The nanobody covered a compact patch on its target, a thioredoxin domain-containing protein, where a loop bearing a tryptophan runs into a helix with exposed hydrophobic side chains.

Target sequence: MKVLKFGAVWCTGCIVMKPIWAEIEEEIPELKAEYFDYDENPEEIKKWDIGDEIPVFIFLDKEGKEFNRVVGQRSKEELVKFVKENLQK

Starting nanobody: EVQLVESGGGVVQPGGSLRLSCAASGFTVRDYFMSWVRQAPGKGPEWVSSILPGDGTTLYADSVKGRFTISRDNSKNTLYLQMNSLRPEDTALYYCAKESEDIPKWLIWSSQGTLVTVSS

This is the structural model for those sequences.
């Protein structure tokens, strides 16, 4: 399982989510994560069909296929539960 | 009219300290998501720190945590960034940023900023 994180410097929700993801990644070191700045990565934005609303978190299985995505802020508790339930994908 | 005026930048040696100020007018600082954003020569913008509206929860980038402190003075309607243990990599133009009223969840900042140079 891997998470792709899309955000921007000007995005307040993206800022709030940074420390939340840092805690999750520390608690669940098996989780692979990659960050794409919305403004610096137009090819990835197009590839993953990222709309106008950020942050976006895309969850990929072992084969790199998207099986879920989240748009907007979420609580640490909600994300930890989701990641733990899907870690083997 | 919304205005943000940064000051307090300068040249300082590694290990030194500076306090940046952002005088705000046209809105109440306490009511908005406020941030410091910096831009080093040849790099894109980097988020440094934020203070949330209301109770003033603070957030810091990992690169500055433990060295920088964001605060505000509601009586002066002013945002601050206390920068301690400064390093050469902290050299940048520092901007005060406010959450937009027109486009919610967007930060906007002035084009001026205040320059911090950390050099021996």

Residues are numbered sequentially along each chain, not by an antibody scheme. All structures and binding effects here are model predictions, and experiments might show something different.

On the loop, binder W106, L107 and W109 gathered around target W10, and binder V37 met target V9. Binder F33, E99, K105 and L107 surrounded target T12 at the head of the helix, while binder F33, W47 and L59 together covered target I15, V16 and K18. Every swap was in the binder, and each mutant was compared with the parent sequence, meaning the best design up to that point.

## Mutant 1: E99->K, L107->F

Predicted binding for the mutant with E99->K and L107->F was far weaker than for the parent sequence. Both original residues had rested against target T12, and binder L107 had also held target W10 through packing and a backbone hydrogen bond. The mutant could not be placed reliably, so either the charge reversal or the bulkier ring may have been responsible.

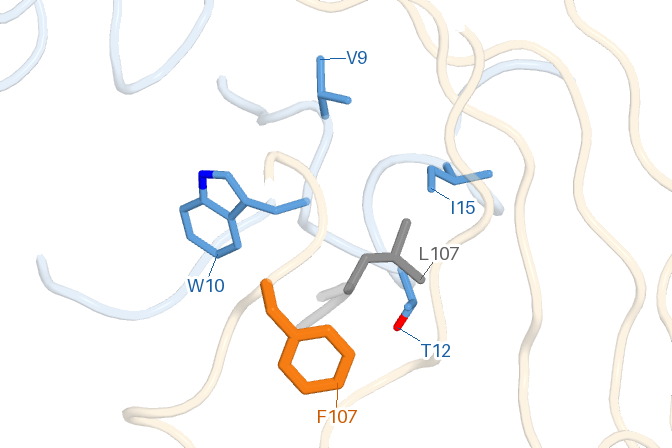
L107->F overlaid on the parent's pose, with the old side chain gray, the new one orange, and target V9, W10, T12 and I15 blue. Only one of the repeated predictions is pictured each time, with dashes for its possible hydrogen bonds; the text goes by what most predictions agree on, which may be fewer bonds.

## Mutant 2: F33->R, L107->Y

The computed effect of F33->R and L107->Y on binding was a large reduction, and no trustworthy complex emerged. Binder F33 had covered target T12, I15 and V16, a mostly nonpolar surface that probably suits arginine poorly. Tyrosine may also have been too large for the leucine's place between target W10 and T12.

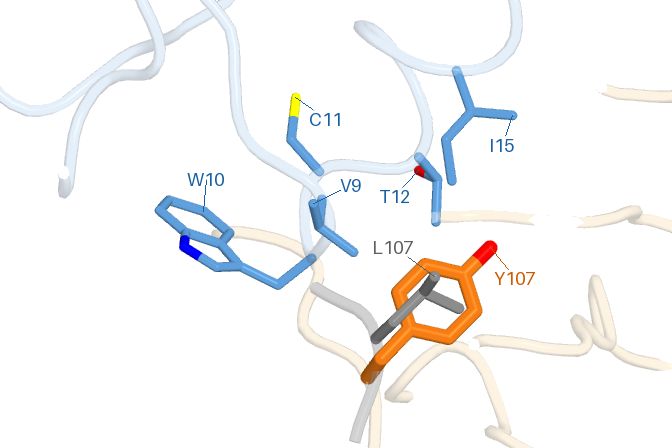
L107->Y overlaid on the parent's pose, beside target V9, W10, C11, T12 and I15.

## Mutant 3: R30->S, I103->S, W106->R

Under R30->S, I103->S and W106->R, the predicted affinity moved upward, and this mutant became the parent sequence. Binder positions 30 and 103 made no lasting contact before or after, while R106 lay against target W10 as the tryptophan had. Elsewhere, binder L59 gained contact with target I15, and binder E99 formed a hydrogen bond to target T12. Arginine can lay its flat, charged end on an aromatic ring, a plausible benefit, but none of the swaps was tested separately.

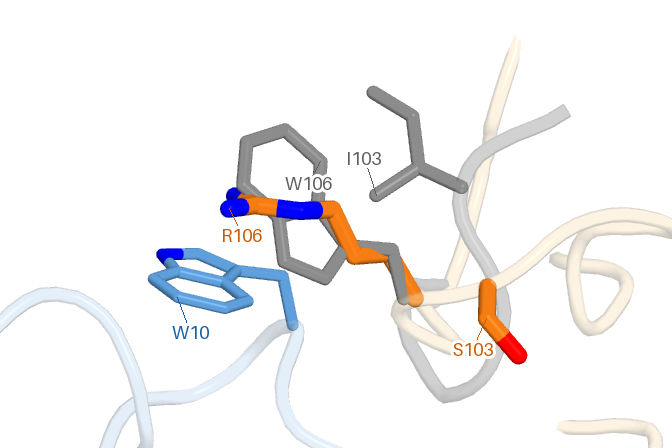
W106->R and I103->S, shown with target W10.

## Mutant 4: R106->K

For the R106->K mutant, the modelled strength of binding shrank. Lysine still touched target W10, but binder W109 lost its contact with that residue. Since the positive charge was retained, arginine's shape probably mattered too, perhaps by helping to organize the side chains around the target's ring.

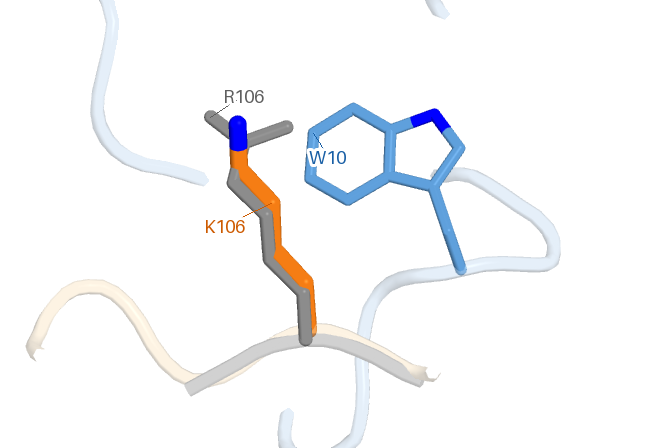
R106->K next to target W10.

## Mutant 5: L107->V

The sequence containing L107->V was predicted to bind the target far more loosely. Leucine had spanned target W10 and T12, whereas the mutant had no dependable placement. Valine is also hydrophobic but is shorter and branches next to the backbone, which suggested that this position needed a particular shape.

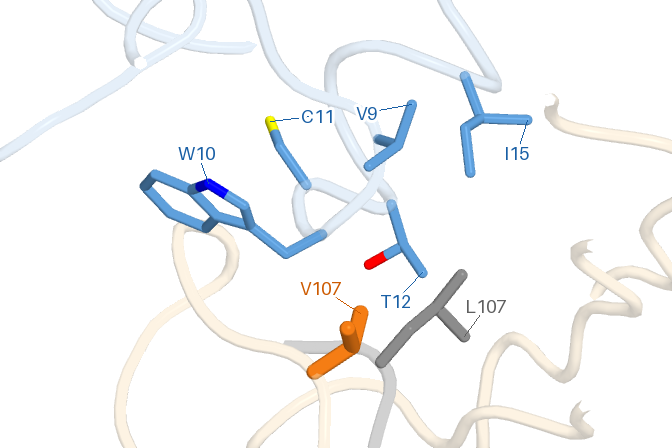
L107->V among target V9, W10, C11, T12 and I15.

## Mutant 6: S100->L, K105->Y

With S100->L and K105->Y, computed binding strength was much lower than for the parent sequence. In that parent, binder S100 had no consistent contact and K105 only grazed target W10 and T12. The mutant's position on the target was uncertain, and such sparse contacts did not explain the loss. The bulkier residues might have reshaped the binder's long loop.

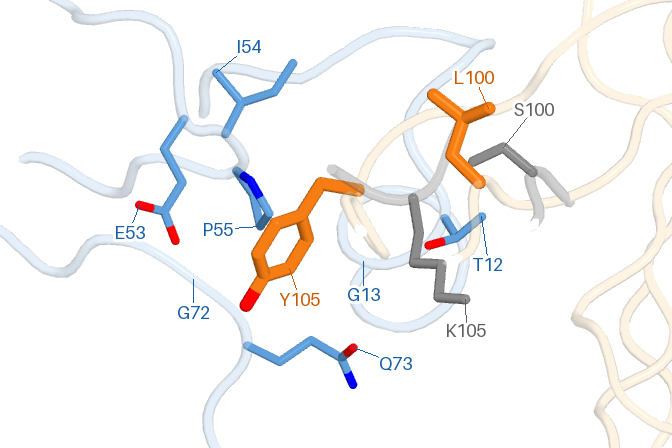
K105->Y and S100->L, with target residues including T12, G13, P55 and Q73.

## Mutant 7: R106->L

Judged against the parent sequence, R106->L brought a steep reduction in predicted binding. Arginine had leaned on target W10, but with leucine no convincing complex formed. A purely hydrophobic side chain was apparently a poor replacement, even beside an aromatic partner.

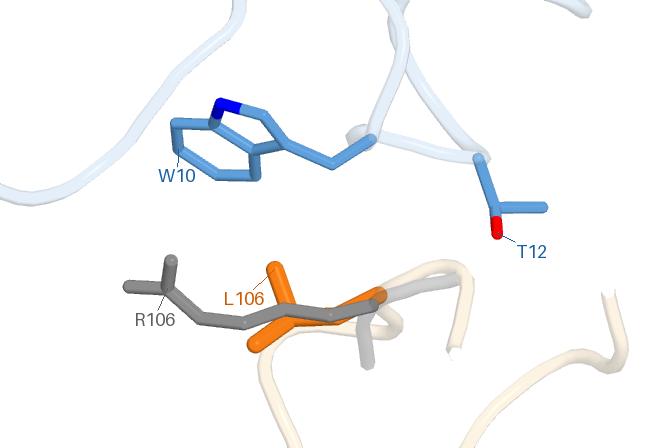
R106->L near target W10 and T12.

## Mutant 8: F33->S, L107->I, W109->F

Under F33->S, L107->I and W109->F, the expected affinity moved sharply downward, and the binding geometry was unresolved. Serine removed the ring that had covered target T12, I15 and V16. The other swaps changed the branching of one partner of target W10 and shrank another. With the contacts to helix and loop altered together, no single swap could be blamed.

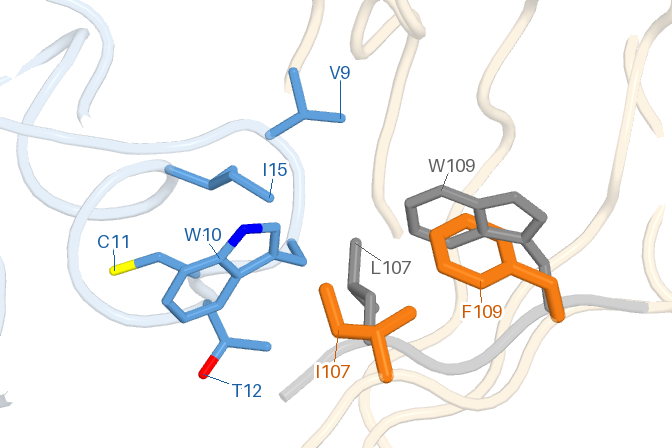
L107->I and W109->F overlaid on the parent's pose, with target V9, W10, C11, T12 and I15.

## Mutant 9: L107->M

For the L107->M mutant, predicted binding strength fell a long way. Leucine's contacts with target W10 and T12 gave way to an arrangement too uncertain to interpret. Methionine has a similar volume but is unbranched and more flexible, so matching leucine's size and nonpolar character seemed insufficient.

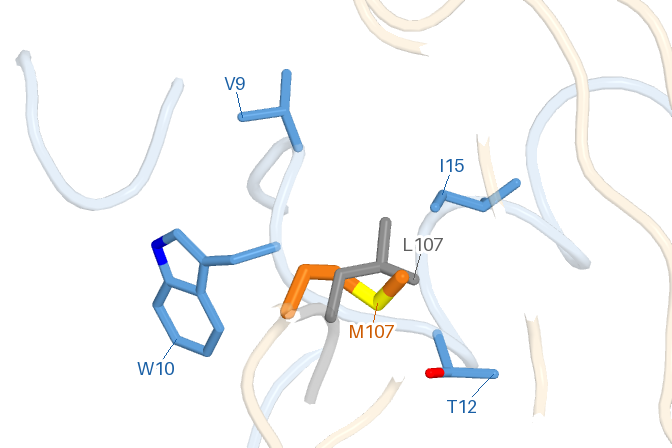
L107->M beside target V9, W10, T12 and I15.

## Mutant 10: L59->I, S103->I

The sequence containing L59->I and S103->I was predicted to bind more tightly and became the parent sequence. Binder L59 had touched target I15, and I59 kept that contact while also reaching target P19. Binder position 103, now back to its starting isoleucine, still made no lasting contact. A better fit along the nonpolar face of the helix was the likelier explanation, although the swaps were not separated.

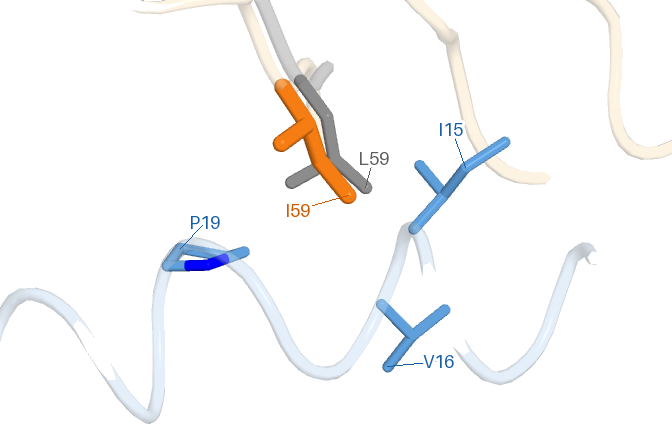
L59->I alongside target I15, V16 and P19.

## Mutant 11: F33->M, R106->F

Modelled binding with F33->M and R106->F was far weaker than for the parent sequence. Binder M33 still met target T12 and I15 but missed V16. Binder F106 only brushed target W10 and T12, and binder W109 lost its hold on that tryptophan. Coverage thinned on both helix and loop, and either loss could have contributed.

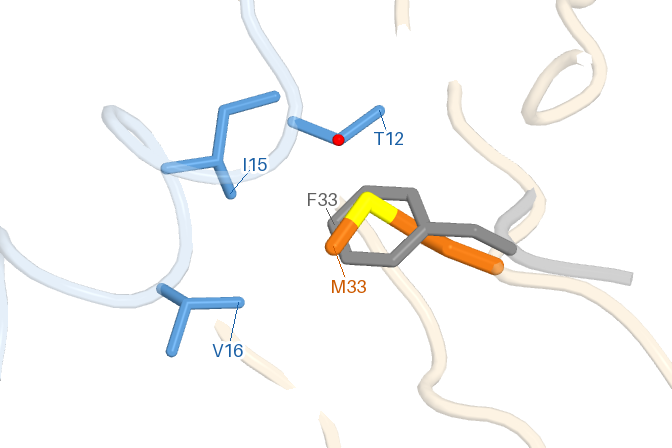
F33->M facing target T12, I15 and V16.

## Mutant 12: I59->V, R106->E

The predicted effect of I59->V and R106->E was a large reduction in binding, with no reliable structure for the complex. Valine trimmed the side chain that had bridged target I15 and P19, while glutamate reversed the charge beside target W10. An electron-rich tryptophan face generally favors cations over anions, but the share of each swap remained unknown.

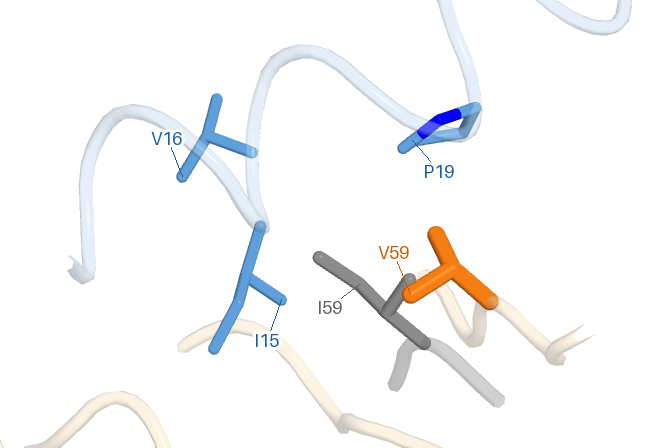
I59->V with target I15, V16 and P19.

## Mutant 13: R106->T

Under R106->T, the computed affinity dropped steeply. Threonine still sat against target W10, so the contacts alone did not account for the result. A short, neutral side chain can touch a ring without providing arginine's broad, charged surface. That reading also fitted the large loss with leucine and the milder one with lysine.

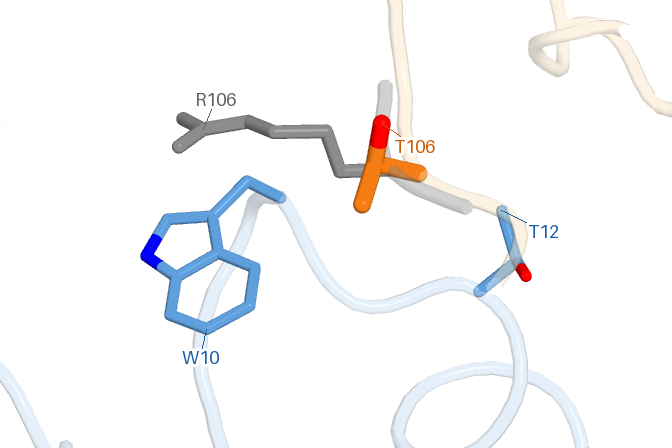
R106->T beside target W10 and T12.

## Mutant 14: I108->E

For the I108->E mutant, the predicted strength of binding grew, and it became the parent sequence. Neither residue made sustained contact with the target, leaving the gain without a direct explanation. Position 108 lies between binder L107 and W109, and a water-friendly side chain there may have favored the conformation that presents them to target W10.

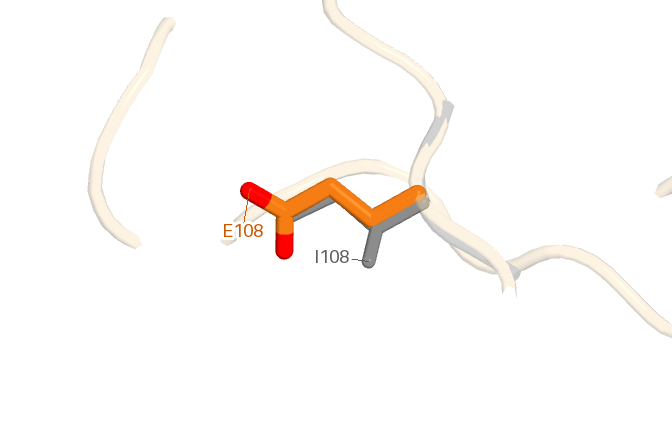
I108->E, with no target residue close enough to be drawn.

## Mutant 15: F33->L, E99->N, K105->Y

The sequence containing F33->L, E99->N and K105->Y was expected to bind much more loosely. Binder L33 lost target I15 and only skimmed T12 and V16, while binder N99 scarcely reached target T12 and lacked glutamate's hydrogen bond. Binder Y105 kept the backbone hydrogen bonding to target T12 but lost lysine's bond to target Q73. New contact between binder L107 and target I15 evidently did not compensate for these combined losses.

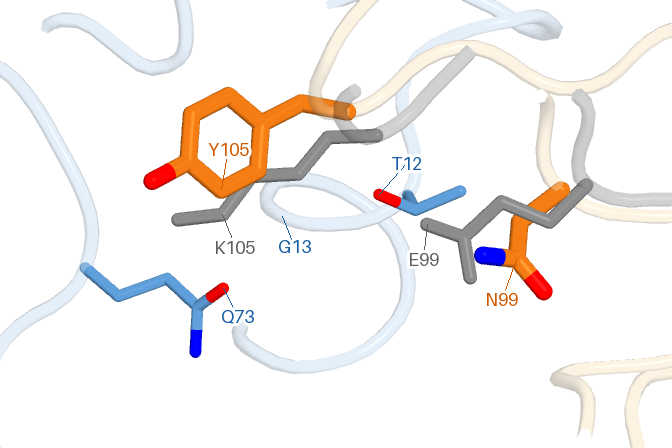
K105->Y and E99->N with target T12, G13 and Q73.

## Mutant 16: W109->V

Predicted binding strength for the W109->V mutant was lower than for the parent sequence. The binder's tryptophan had pressed against target W10, whereas valine made no persistent contact. The small side chain presumably could not span the gap that the large ring had filled.

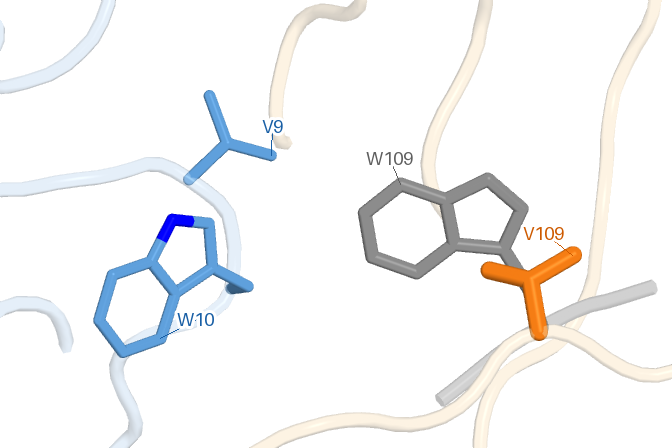
W109->V near target V9 and W10.

## Mutant 17: I59->Y, E99->A

The modelled effect of I59->Y and E99->A on binding was a severe reduction. Binder Y59 retained target P19 but exchanged I15 for V16. Binder A99 lost both the packing and the hydrogen bond to target T12, as alanine is short and has no polar side-chain group. Leaving that threonine without this partner was a plausible cost, though the tyrosine may have contributed.

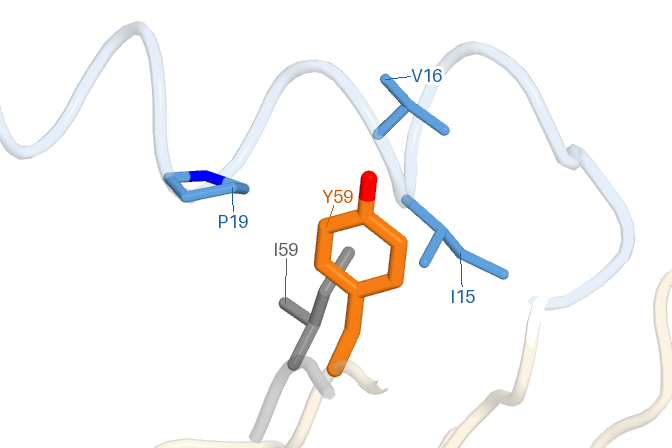
I59->Y beside target I15, V16 and P19.

## Mutant 18: L107->V

Under L107->V, now made in the parent carrying I59, I103 and E108, the predicted affinity again moved far downward. This time the complex could be interpreted. Valine preserved the backbone hydrogen bond and packing with target W10 but no longer reached target T12, and binder K105 lost its backbone hydrogen bonding to that threonine. Leucine's fit therefore seemed to help seat the neighboring stretch of the binder's loop.

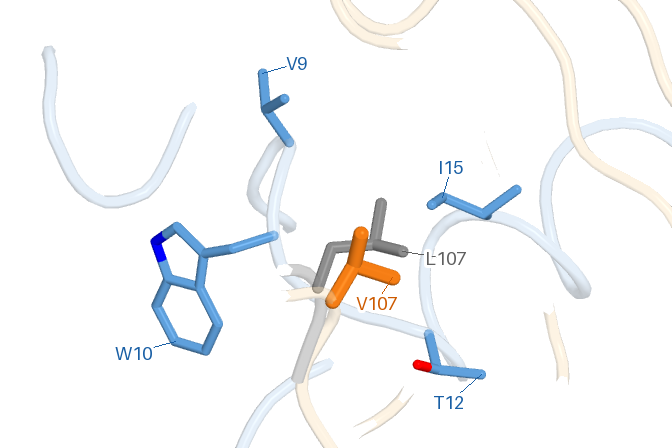
L107->V with target V9, W10, T12 and I15.

## The best design and what the target favors

Mutant 14 was the best overall, with predicted binding far stronger than at the start and a confidently modelled interface. It carried R30->S, L59->I, W106->R and I108->E.

Final sequence: EVQLVESGGGVVQPGGSLRLSCAASGFTVSDYFMSWVRQAPGKGPEWVSSILPGDGTTIYADSVKGRFTISRDNSKNTLYLQMNSLRPEDTALYYCAKESEDIPKRLEWSSQGTLVTVSS

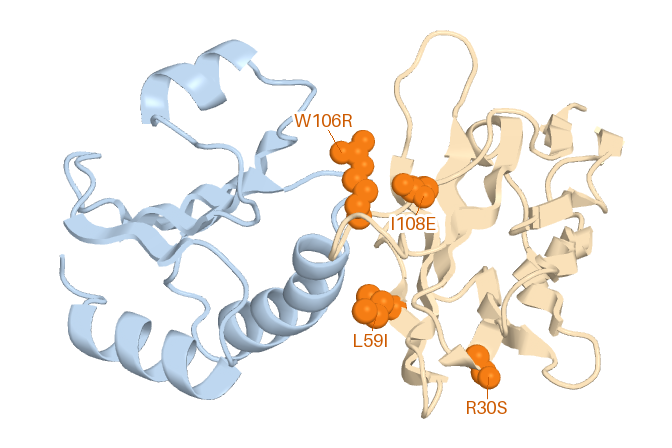
The whole final complex, with the target pale blue, the binder pale orange, and side chains that differ from the start as orange spheres.

The predictions favored a binder that closely enclosed target W10 and T12. Leucine at binder position 107 contacted both, and every mutant that replaced it fared far worse, including those with valine or methionine alone. Around target W10, the preferred partners were arginine at binder position 106 and a large tryptophan ring at 109. Target T12 was best served by hydrogen bonds from binder E99 and the backbone of binder K105, which also bonded to target Q73, although these positions were only changed alongside others.

Along the helix, the predictions favored broad nonpolar coverage, with binder F33 over target T12, I15 and V16, and binder I59 across target I15 and P19, again on the evidence of combined swaps. Binder V37 and W47 made contacts but were never varied. Away from the interface, glutamate was preferred to isoleucine at binder position 108. The changes to avoid, by these predictions, were reshaping binder L107, replacing R106 even with lysine, and shrinking the side chains at 33, 99 or 109.